# A nanobody interface with L-ornithine N(alpha)-acyltransferase

The target was L-ornithine N(alpha)-acyltransferase from Pseudomonadota, possibly a single domain of it: MAIAEDINFSSLNLRTGNLEVRLAENNLEIDAAQALRYKIFFEEMDAIPNKNQKRLKRDIDLYDPYFDHILVIDHDIRGPFRNKVVGTYRLNRGITKTKKNFFYTASEFNIEKLLNFSGEILELGRSCVSQKHRNGKTMQLLWNFIALYVIKNNIKIMFGCASFPGINAKKHIMALKYLQEKYLAPLEMRPFALNEKKVCLEKISSSSSNLDNFKKFLGLIPPLIKGYIRLGAYVGEGAVIDHEFNTIDVCIVLPTKKVASRYMEHYDRK

The starting nanobody, numbered sequentially along its chain: QVQLQESGGGLVQPGGSLRLSCAASGTTFSDTAMGWYRQAPGKERELVASINKYGSAGYAESVEGRFTISRDNVKNTLYLQMNSLKPEDTAMYYCRDGREGSWGQGTQVTVSS

This is the structural model for those sequences.
């Protein structure tokens, strides 16, 4: 885990060398996150923008104004502030009694079990990092920031859609089945892929002669999902094709006490 | 306690315009995101436009380019300018303060030829 050199818990600011992680604090900073999301999701990953998104070159949606936006800022990059934003996450806080239509994840997964969970829940989404910064250091800082955020705000569980690239389910079916077999969420917090959107996984029987195929399938699992799993995340039941974002999505579920325990053990070394 | 009062609804021809207002009292308006929701008969209430405390806005695709949300933090008032109205926009319109907020009474918008 990369160690932040400067931590400010009250303002939620982490700094390591040239990298800073904090929340966006104004419209220009939110705009920078939306610009990065457009570049990564629509230009690099072939998501399908609507007319307004394409004209503005911004990943903007109805929910952005409600949410906190994490920025990863590389202070060594010259130019306007927008160019310095090299990573982002969108954080959608929800009271557990909030209607399901408020969460993006509900468009792909039945999250009734999460809506009934005691305490505040957090939807994570729109995570992206510029190509040159896709490394362990950047991800570690993002996860350190999220850990501080959830502790400060007393959030009990995190969830969200996490993606395999492209819509060819056959390309990912072994990884999807592995995640289902090894990391399925407990029933009391388990999301379920909506039946009308569900990927069919039955055609390939597992070659289950070896119970520990984890190392074999690590190369088949996208880095973000691997990161969640290493933090103690579960997956919901099933997977969904997202034609707009050109992805196959699983639902990640991560109880905060798993993250808080690992974070406290790491920083509480004597 | 936040009190919300919507106004500005009415009957309008297709292609017409209306400007909705939402006056908030009892708490600082400037610290929260605000939204306009609508509910047509027999349908669920849906978010159509949102705006954060900095003035950054988001819109449902069905209203993008036709509706404009704005806020006046001095007057604690939220606005929805609705242009090029269609019969499908007919609904009771509500404002809401953040995620915790109560609903107002709503204001009826009817678009009829």
């Amino acid at each position: 885990m990369a160690i932040a050199e400067d931590i400010n818990f009250s303002s939620l600011n982490l700094r390591t060398g040239n990298l800073e992680v904090r929340l966006a604090e104004n419209n220009l900073e939110i705009d920078a996150a939306q610009a990065l999301r457009y570049k990564i999701f629509f230009e690099e990953m072939d998501a399908i923008p609507n007319k307004n998104q394409k004209r503005l070159k911004r990943d903007i949606d109805l929910y952005d104004p409600y949410f906190d936006h994490i920025l990863v800022i590389d202070h060594d990059i010259r130019g306007p502030f927008r160019n310095k934003v090299v990573g982002t996450y969108r954080l959608n806080r929800g009271i557990t009694k909030t209607k399901k239509n408020f969460f993006y994840t509900a468009s792909e997964f039945n999250i009734e079990k999460l809506l009934n969970f005691s305490g505040e829940i957090l939807e994570l989404g729109r995570s992206c990092v510029s190509q040159k910064h896709r490394n362990g250091k950047t991800m570690q800082l993002l996860w350190n920031f999220i850990a501080l955020y959830v502790i400060k705000n007393n959030i009990k569980i995190m969830f969200g859609c996490a993606s395999f690239p492209g819509i060819n389910a056959k390309k990912h079916i072994m990884a999807l089945k592995y995640l289902q077999e090894k990391y399925l969420a407990p029933l009391e917090m388990r999301p379920f892929a909506l039946n009308e959107k569900k990927v069919c996984l039955e055609k390939i029987s597992s070659s289950s002669s070896n119970l520990d195929n984890f190392k074999k399938f690590l190369g088949l699992i996208p880095p973000l999902i691997k990161g969640y799993i290493r933090l103690g995340a579960y997956v919901g039941e099933g997977a969904v094709i997202d034609h707009e974002f050109n992805t196959i999505d699983v639902c990640i579920v991560l109880p905060t006490k798993k993250v808080a325990s690992r974070y406290m053990e790491h920083y509480d070394r004597k | 306690q936040v009190q919300l009062q919507e106004s500005g609804g009415g009957l309008v021809q297709p292609g017409g315009s209306l400007r909705l207002s939402c006056a908030a009292s009892g708490t600082t308006f400037s610290d929260t995101a605000m939204g306009w929701y609508r509910q047509a008969p027999g349908k669920e209430r849906e978010l159509v436009a949102s705006i954060n405390k900095y003035g950054s806005a988001g819109y449902a695709e069905s209203v993008e380019g036709r509706f404009t949300i704005s806020r006046d933090n001095v007057k604690n008032t939220l606005y929805l300018q609705m242009n090029s109205l269609k019969p499908e926009d007919t609904a009771m319109y509500y404002c809401r303060d953040g995620r915790e907020g109560s609903w107002g009474q709503g204001t009826q918008v009817t678009v009829s030829s």

All structures and binding outcomes here came from computational predictions, and none was measured.

## CDR2 and CDR3

With I51S in CDR2, the first candidate was predicted to grip the target about as well as the starting design. Isoleucine and serine alike only grazed the target's P65, so there was probably little contact to lose. The starting design remained the incumbent, the best design so far.

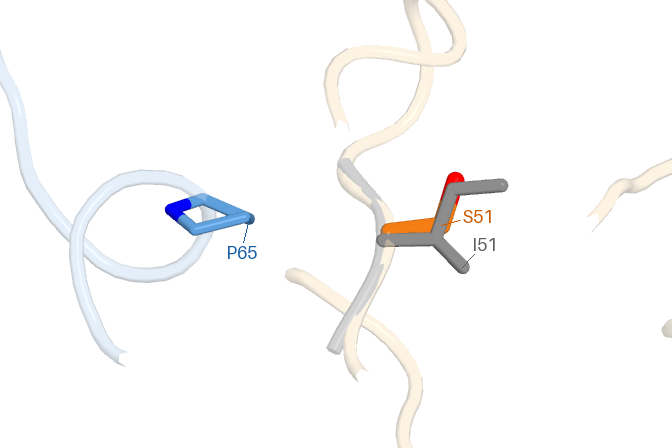
I51S near the target's P65, with the old side chain gray, the new one orange and target residues blue. The close-ups each come from a single predicted structure, whose polar contacts are dashed; the text follows the consensus of the predictions, so the two can differ.

In CDR3, R99T left predicted affinity essentially unaltered and was not kept. Arginine had hydrogen-bonded to the target's N92 and the backbone of R93, and rested against F102. Threonine merely brushed the target's T96 and F102, suggesting that those hydrogen bonds brought little net benefit.

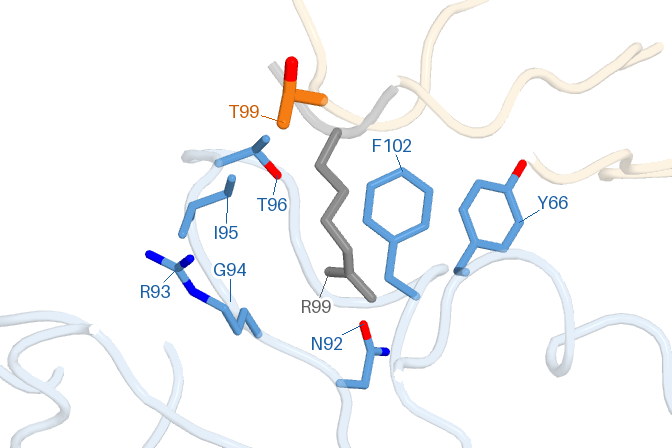
R99T with the target's N92, R93, T96 and F102.

The CDR2 mutation S50F brought a large loss in predicted affinity. Serine had hydrogen-bonded to the backbone of the target's L62 while nestling against P65 and Y66. The candidate could not be placed reliably on the target, plausibly because phenylalanine lacks the hydroxyl and needs far more room.

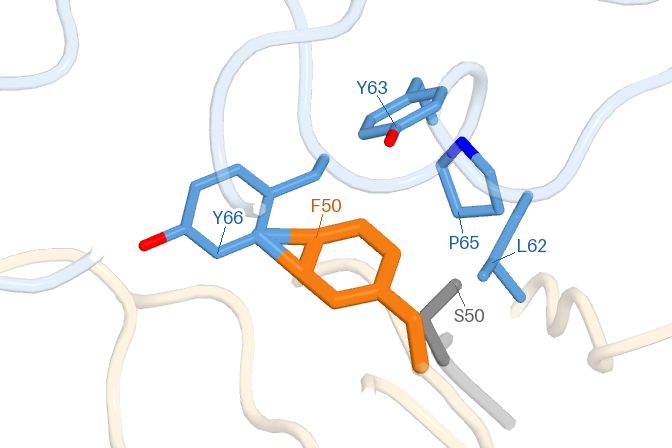
S50F with the target's L62, Y63, P65 and Y66.

## Around the target's N27 and Y66

Y54S, also in CDR2, appeared to hurt predicted binding severely, leaving no trustworthy model of the complex. Tyrosine had lain against the target's E25 and N26 and hydrogen-bonded to the E25 backbone, while its own backbone bonded to N27. Serine keeps a hydroxyl, but probably could not replace the ring's reach or surface.

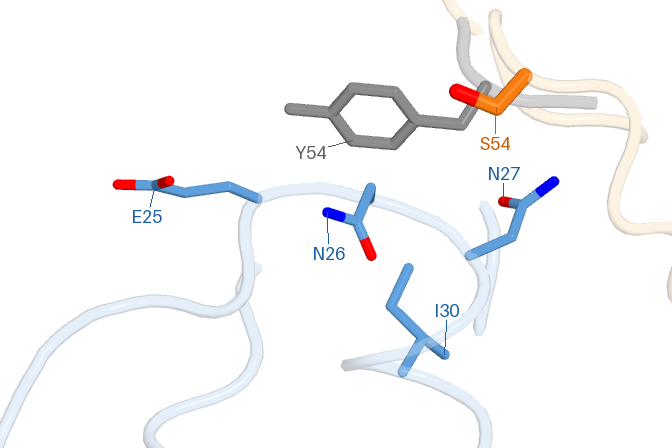
Y54S with the target's E25, N26, N27 and I30.

The candidate carrying N52I in CDR2 was expected to bind far worse. The binder's asparagine had sat against the target's P65, and with isoleucine the binding position became uncertain. Although a hydrophobic group might seem suited to proline, this site may have needed asparagine's polar amide or its lack of branching near the backbone.

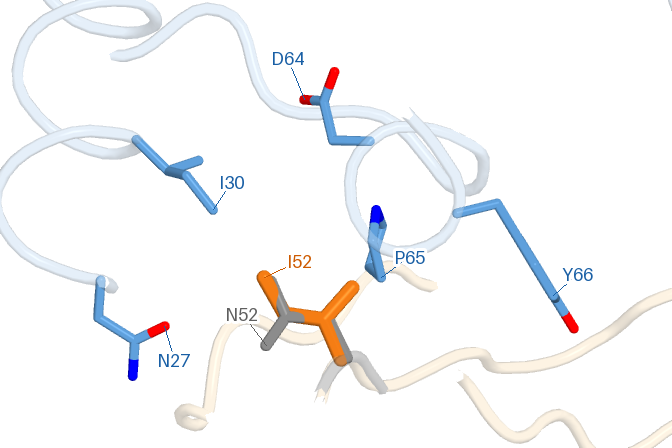
N52I laid onto the incumbent's pose, near the target's N27, P65 and Y66.

With A33M in CDR1, the binder's modelled grip was much weaker, and no dependable pose emerged. Alanine's methyl group had met the target's Y66 directly, so the longer methionine probably had nowhere to fit.

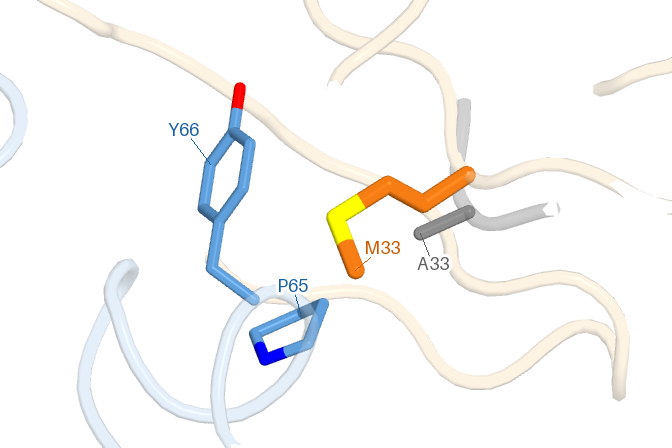
A33M with the target's P65 and Y66.

Back in CDR3, R99M did not appreciably alter predicted affinity. Methionine gave up arginine's hydrogen bonds to the target's N92 and R93, kept the contact with F102 and added one with Y66. Like the threonine candidate, it suggested a tolerant position, and the incumbent stayed.

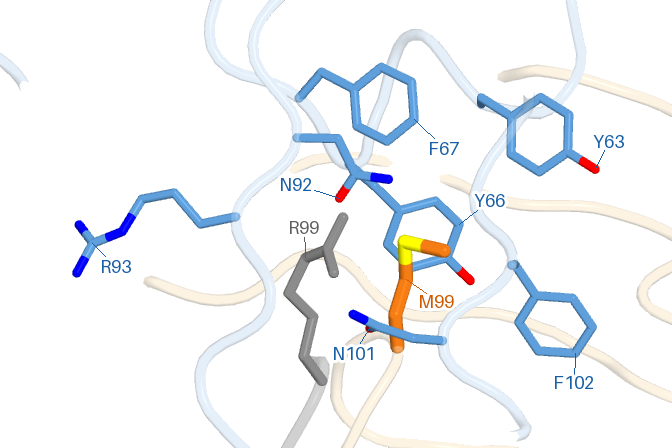
R99M with the target's Y66, N92, R93 and F102.

The CDR2 mutation Y59F gave predicted parity and was set aside. Tyrosine had only skimmed the target's L62, and phenylalanine skimmed D61 and L62. The hydroxyl apparently contributed little.

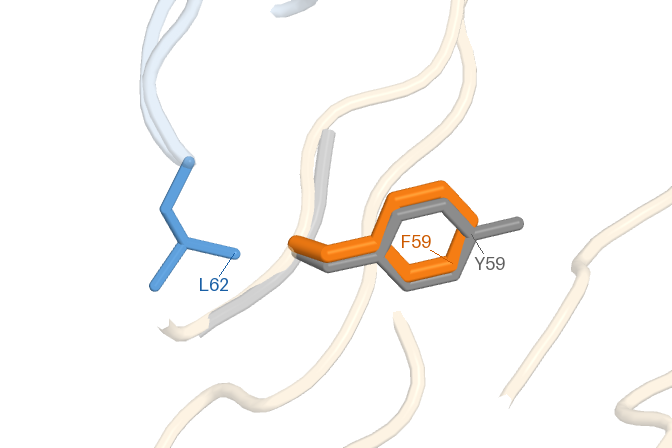
Y59F beside the target's L62.

Y54R appeared very damaging to predicted binding, and the candidate had no credible placement. Arginine might be expected to pair with the target's E25, but tyrosine's hydrogen bond had gone to that residue's backbone. A flexible, charged chain was probably a poor substitute for a flat ring against the target's E25 and N26.

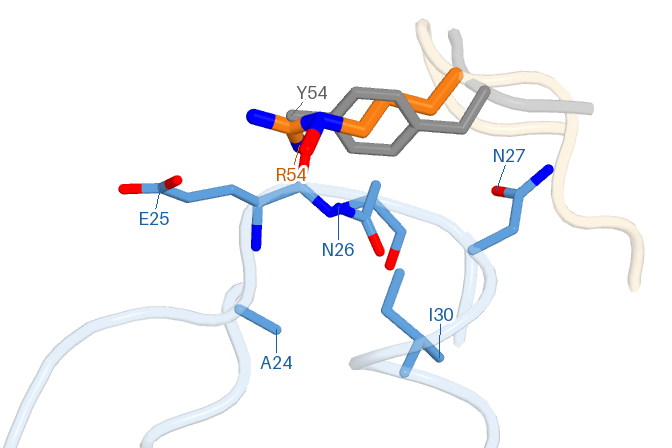
Y54R with the target's E25, N26, N27 and I30.

The S56D candidate, mutated in CDR2, was predicted to bind far worse and yielded no reliable complex. Serine had bonded to the target's N27 through its backbone, which aspartate could in principle also do. The cause may therefore have been the new negative charge, which is costly to shield from water without a partner.

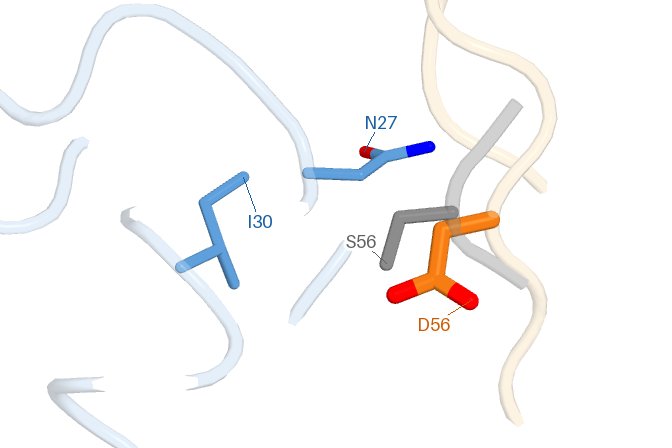
S56D with the target's N27 and I30.

With N52T, the computed grip was far weaker, and the pose again became doubtful. Threonine is polar, yet it too failed to replace asparagine beside the target's P65. Both threonine and isoleucine branch at the beta carbon and lack an amide, so either feature could have been responsible.

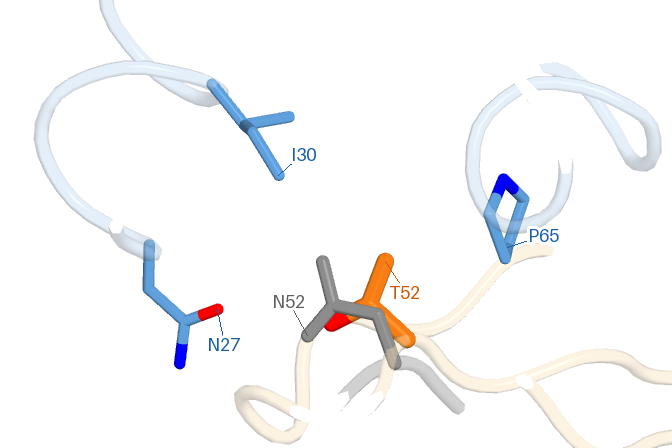
N52T with the target's N27, I30 and P65.

Within CDR1, G35D sharply decreased predicted affinity and left the binding mode unresolved. Glycine's backbone had hydrogen-bonded to the target's Y66. Adding a charged side chain where there had been none probably obstructed that close approach.

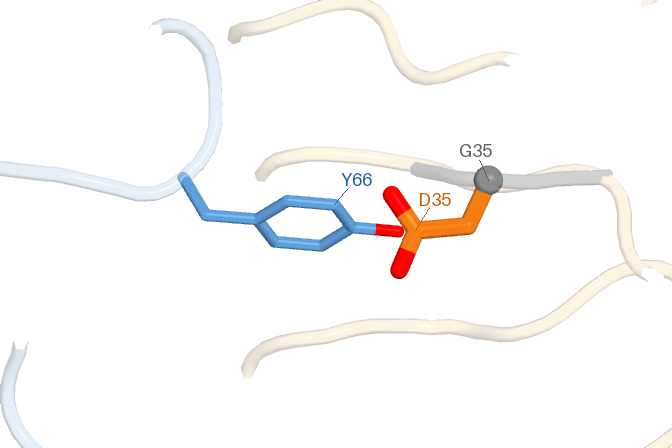
G35D laid onto the incumbent's pose, beside the target's Y66.

## CDR2 along the target's E25–N27 and I60–P65

The CDR2 mutation G58I produced a gain in predicted affinity and became the incumbent. Glycine had made only glancing contact with the target's D61, L62 and P65. Isoleucine settled against all of them and I60, plausibly filling open space over a largely hydrophobic patch.

Elsewhere, the binder's A33 gained contact with the target's P65, its N52 hydrogen-bonded to the target's N27, and its R96 met the target's K99. The binder's L47 lost contact with the target's Y66, and its E64 no longer rested on the target's N52.

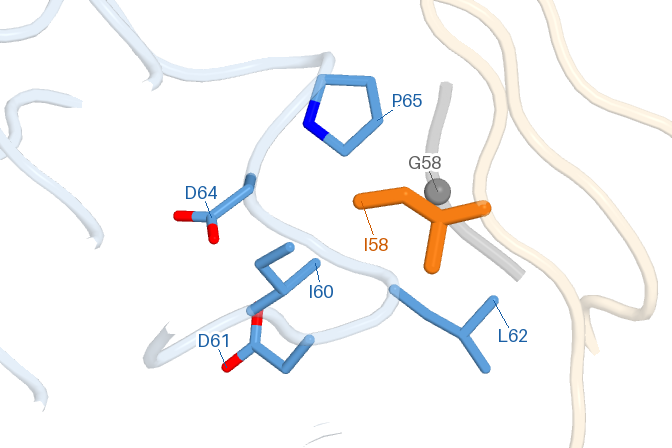
G58I with the target's I60, D61, L62 and P65.

Tried on this new incumbent, Y54R again appeared to hurt predicted binding badly, with no convincing pose. Tyrosine had kept its hydrogen bonds and now lay against the target's N27 and I30 as well as E25 and N26. The gain at binder position 58 evidently had not made the ring dispensable.

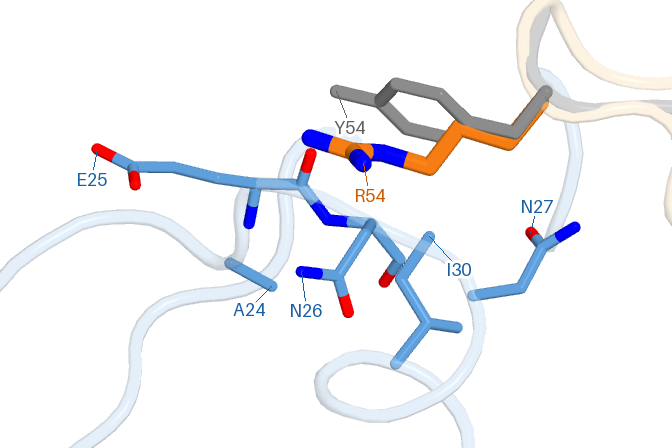
Y54R laid onto the incumbent's pose, near the target's E25, N26, N27 and I30.

The candidate adding Y59S was predicted to bind better and became the incumbent, carrying G58I forward. Serine, like tyrosine, hardly reached the target's L62. Meanwhile, the binder's A33 lost contact with the target's P65, and its R96 with the target's K99. The contacts did not explain this improvement.

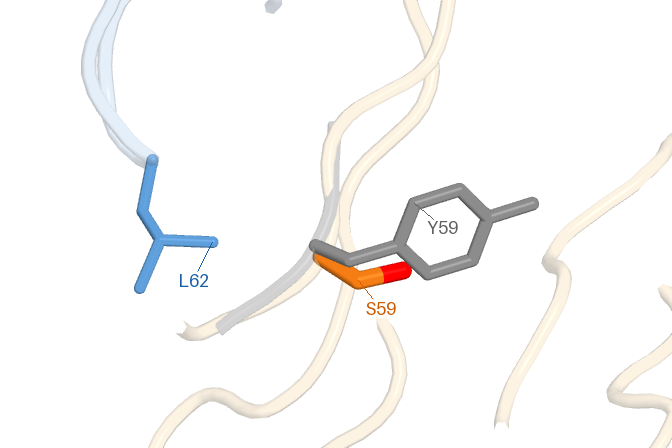
Y59S beside the target's L62.

With Y54L, the binder was predicted to grip far less well, and the mutation was dropped. Leucine kept the backbone hydrogen bond to the target's N27 and still touched N26 and N27. It lost tyrosine's contacts with the target's E25 and I30, including the bond to the E25 backbone. Together with serine and arginine, it suggested that the site needed a ring and a far-reaching hydroxyl, although their separate contributions were never tested.

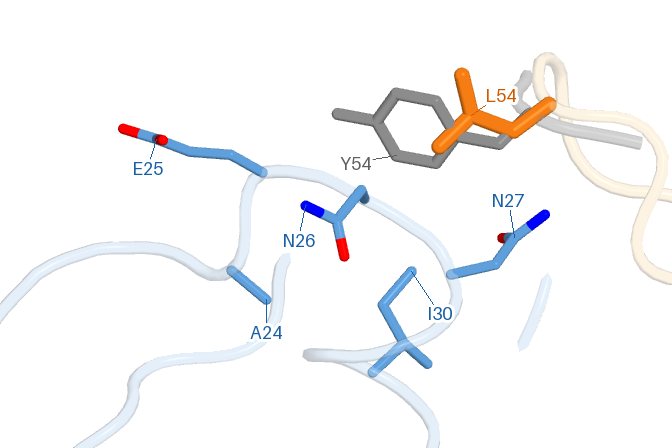
Y54L with the target's E25, N26, N27 and I30.

Within CDR2, S56L increased predicted affinity and was carried forward. In the incumbent, serine had only brushed the target's N27 and P65, whereas leucine lay firmly against P65. A nonpolar side chain probably suited the proline ring, consistent with aspartate's poor showing on the starting design.

The framework may also have contributed. The binder's Y37 gained a hydrogen bond to the target's Y66, its L47 regained contact with that residue, and its E44 formed a salt bridge with the target's K100. The binder's Y54 lost contact with the target's I30.

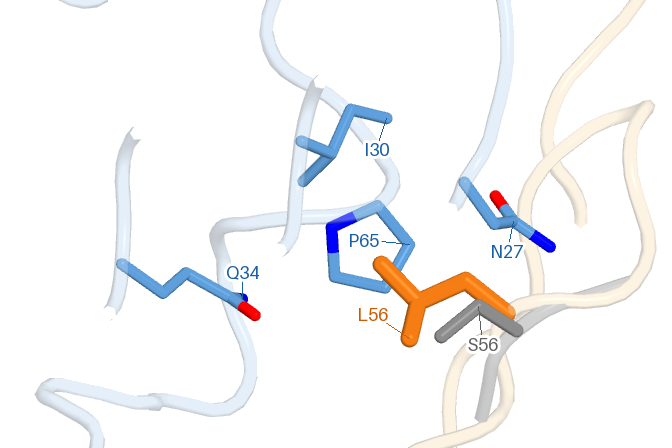
S56L with the target's N27, I30, Q34 and P65.

## The whole interface

The best design combined S56L, G58I and Y59S. It had a confidently modelled interface and was predicted to bind far better than the starting design.

Its sequence was: QVQLQESGGGLVQPGGSLRLSCAASGTTFSDTAMGWYRQAPGKERELVASINKYGLAISAESVEGRFTISRDNVKNTLYLQMNSLKPEDTAMYYCRDGREGSWGQGTQVTVSS

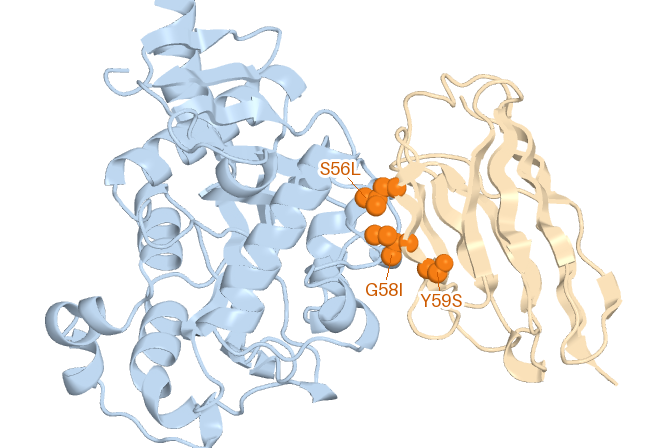
The final complex, with the target pale blue, the binder pale orange and the side chains of L56, I58 and S59 as orange spheres.

The predictions favored a close fit around the target's L62, P65 and Y66. That meant keeping the binder's A33, G35 and S50 small and retaining its N52, which touched the target's P65 and hydrogen-bonded to N27. They also favored tyrosine at binder position 54, lying along the target's E25–N27 and bonding to the E25 backbone.

The room for added bulk was at binder positions 56 and 58, where leucine and isoleucine covered the target's P65 and the neighboring I60–L62 loop. Serine was preferred to tyrosine at binder position 59 for unclear reasons, while positions 51 and 99 tolerated the substitutions tried.

In the binder, the predictions argued against large side chains at 33 and 50, aspartate at 35 or 56, beta-branched residues at 52, and giving up the tyrosine at 54. Overall, they favored preserving the snug central contacts and adding hydrophobic surface where CDR2 had only just reached the target.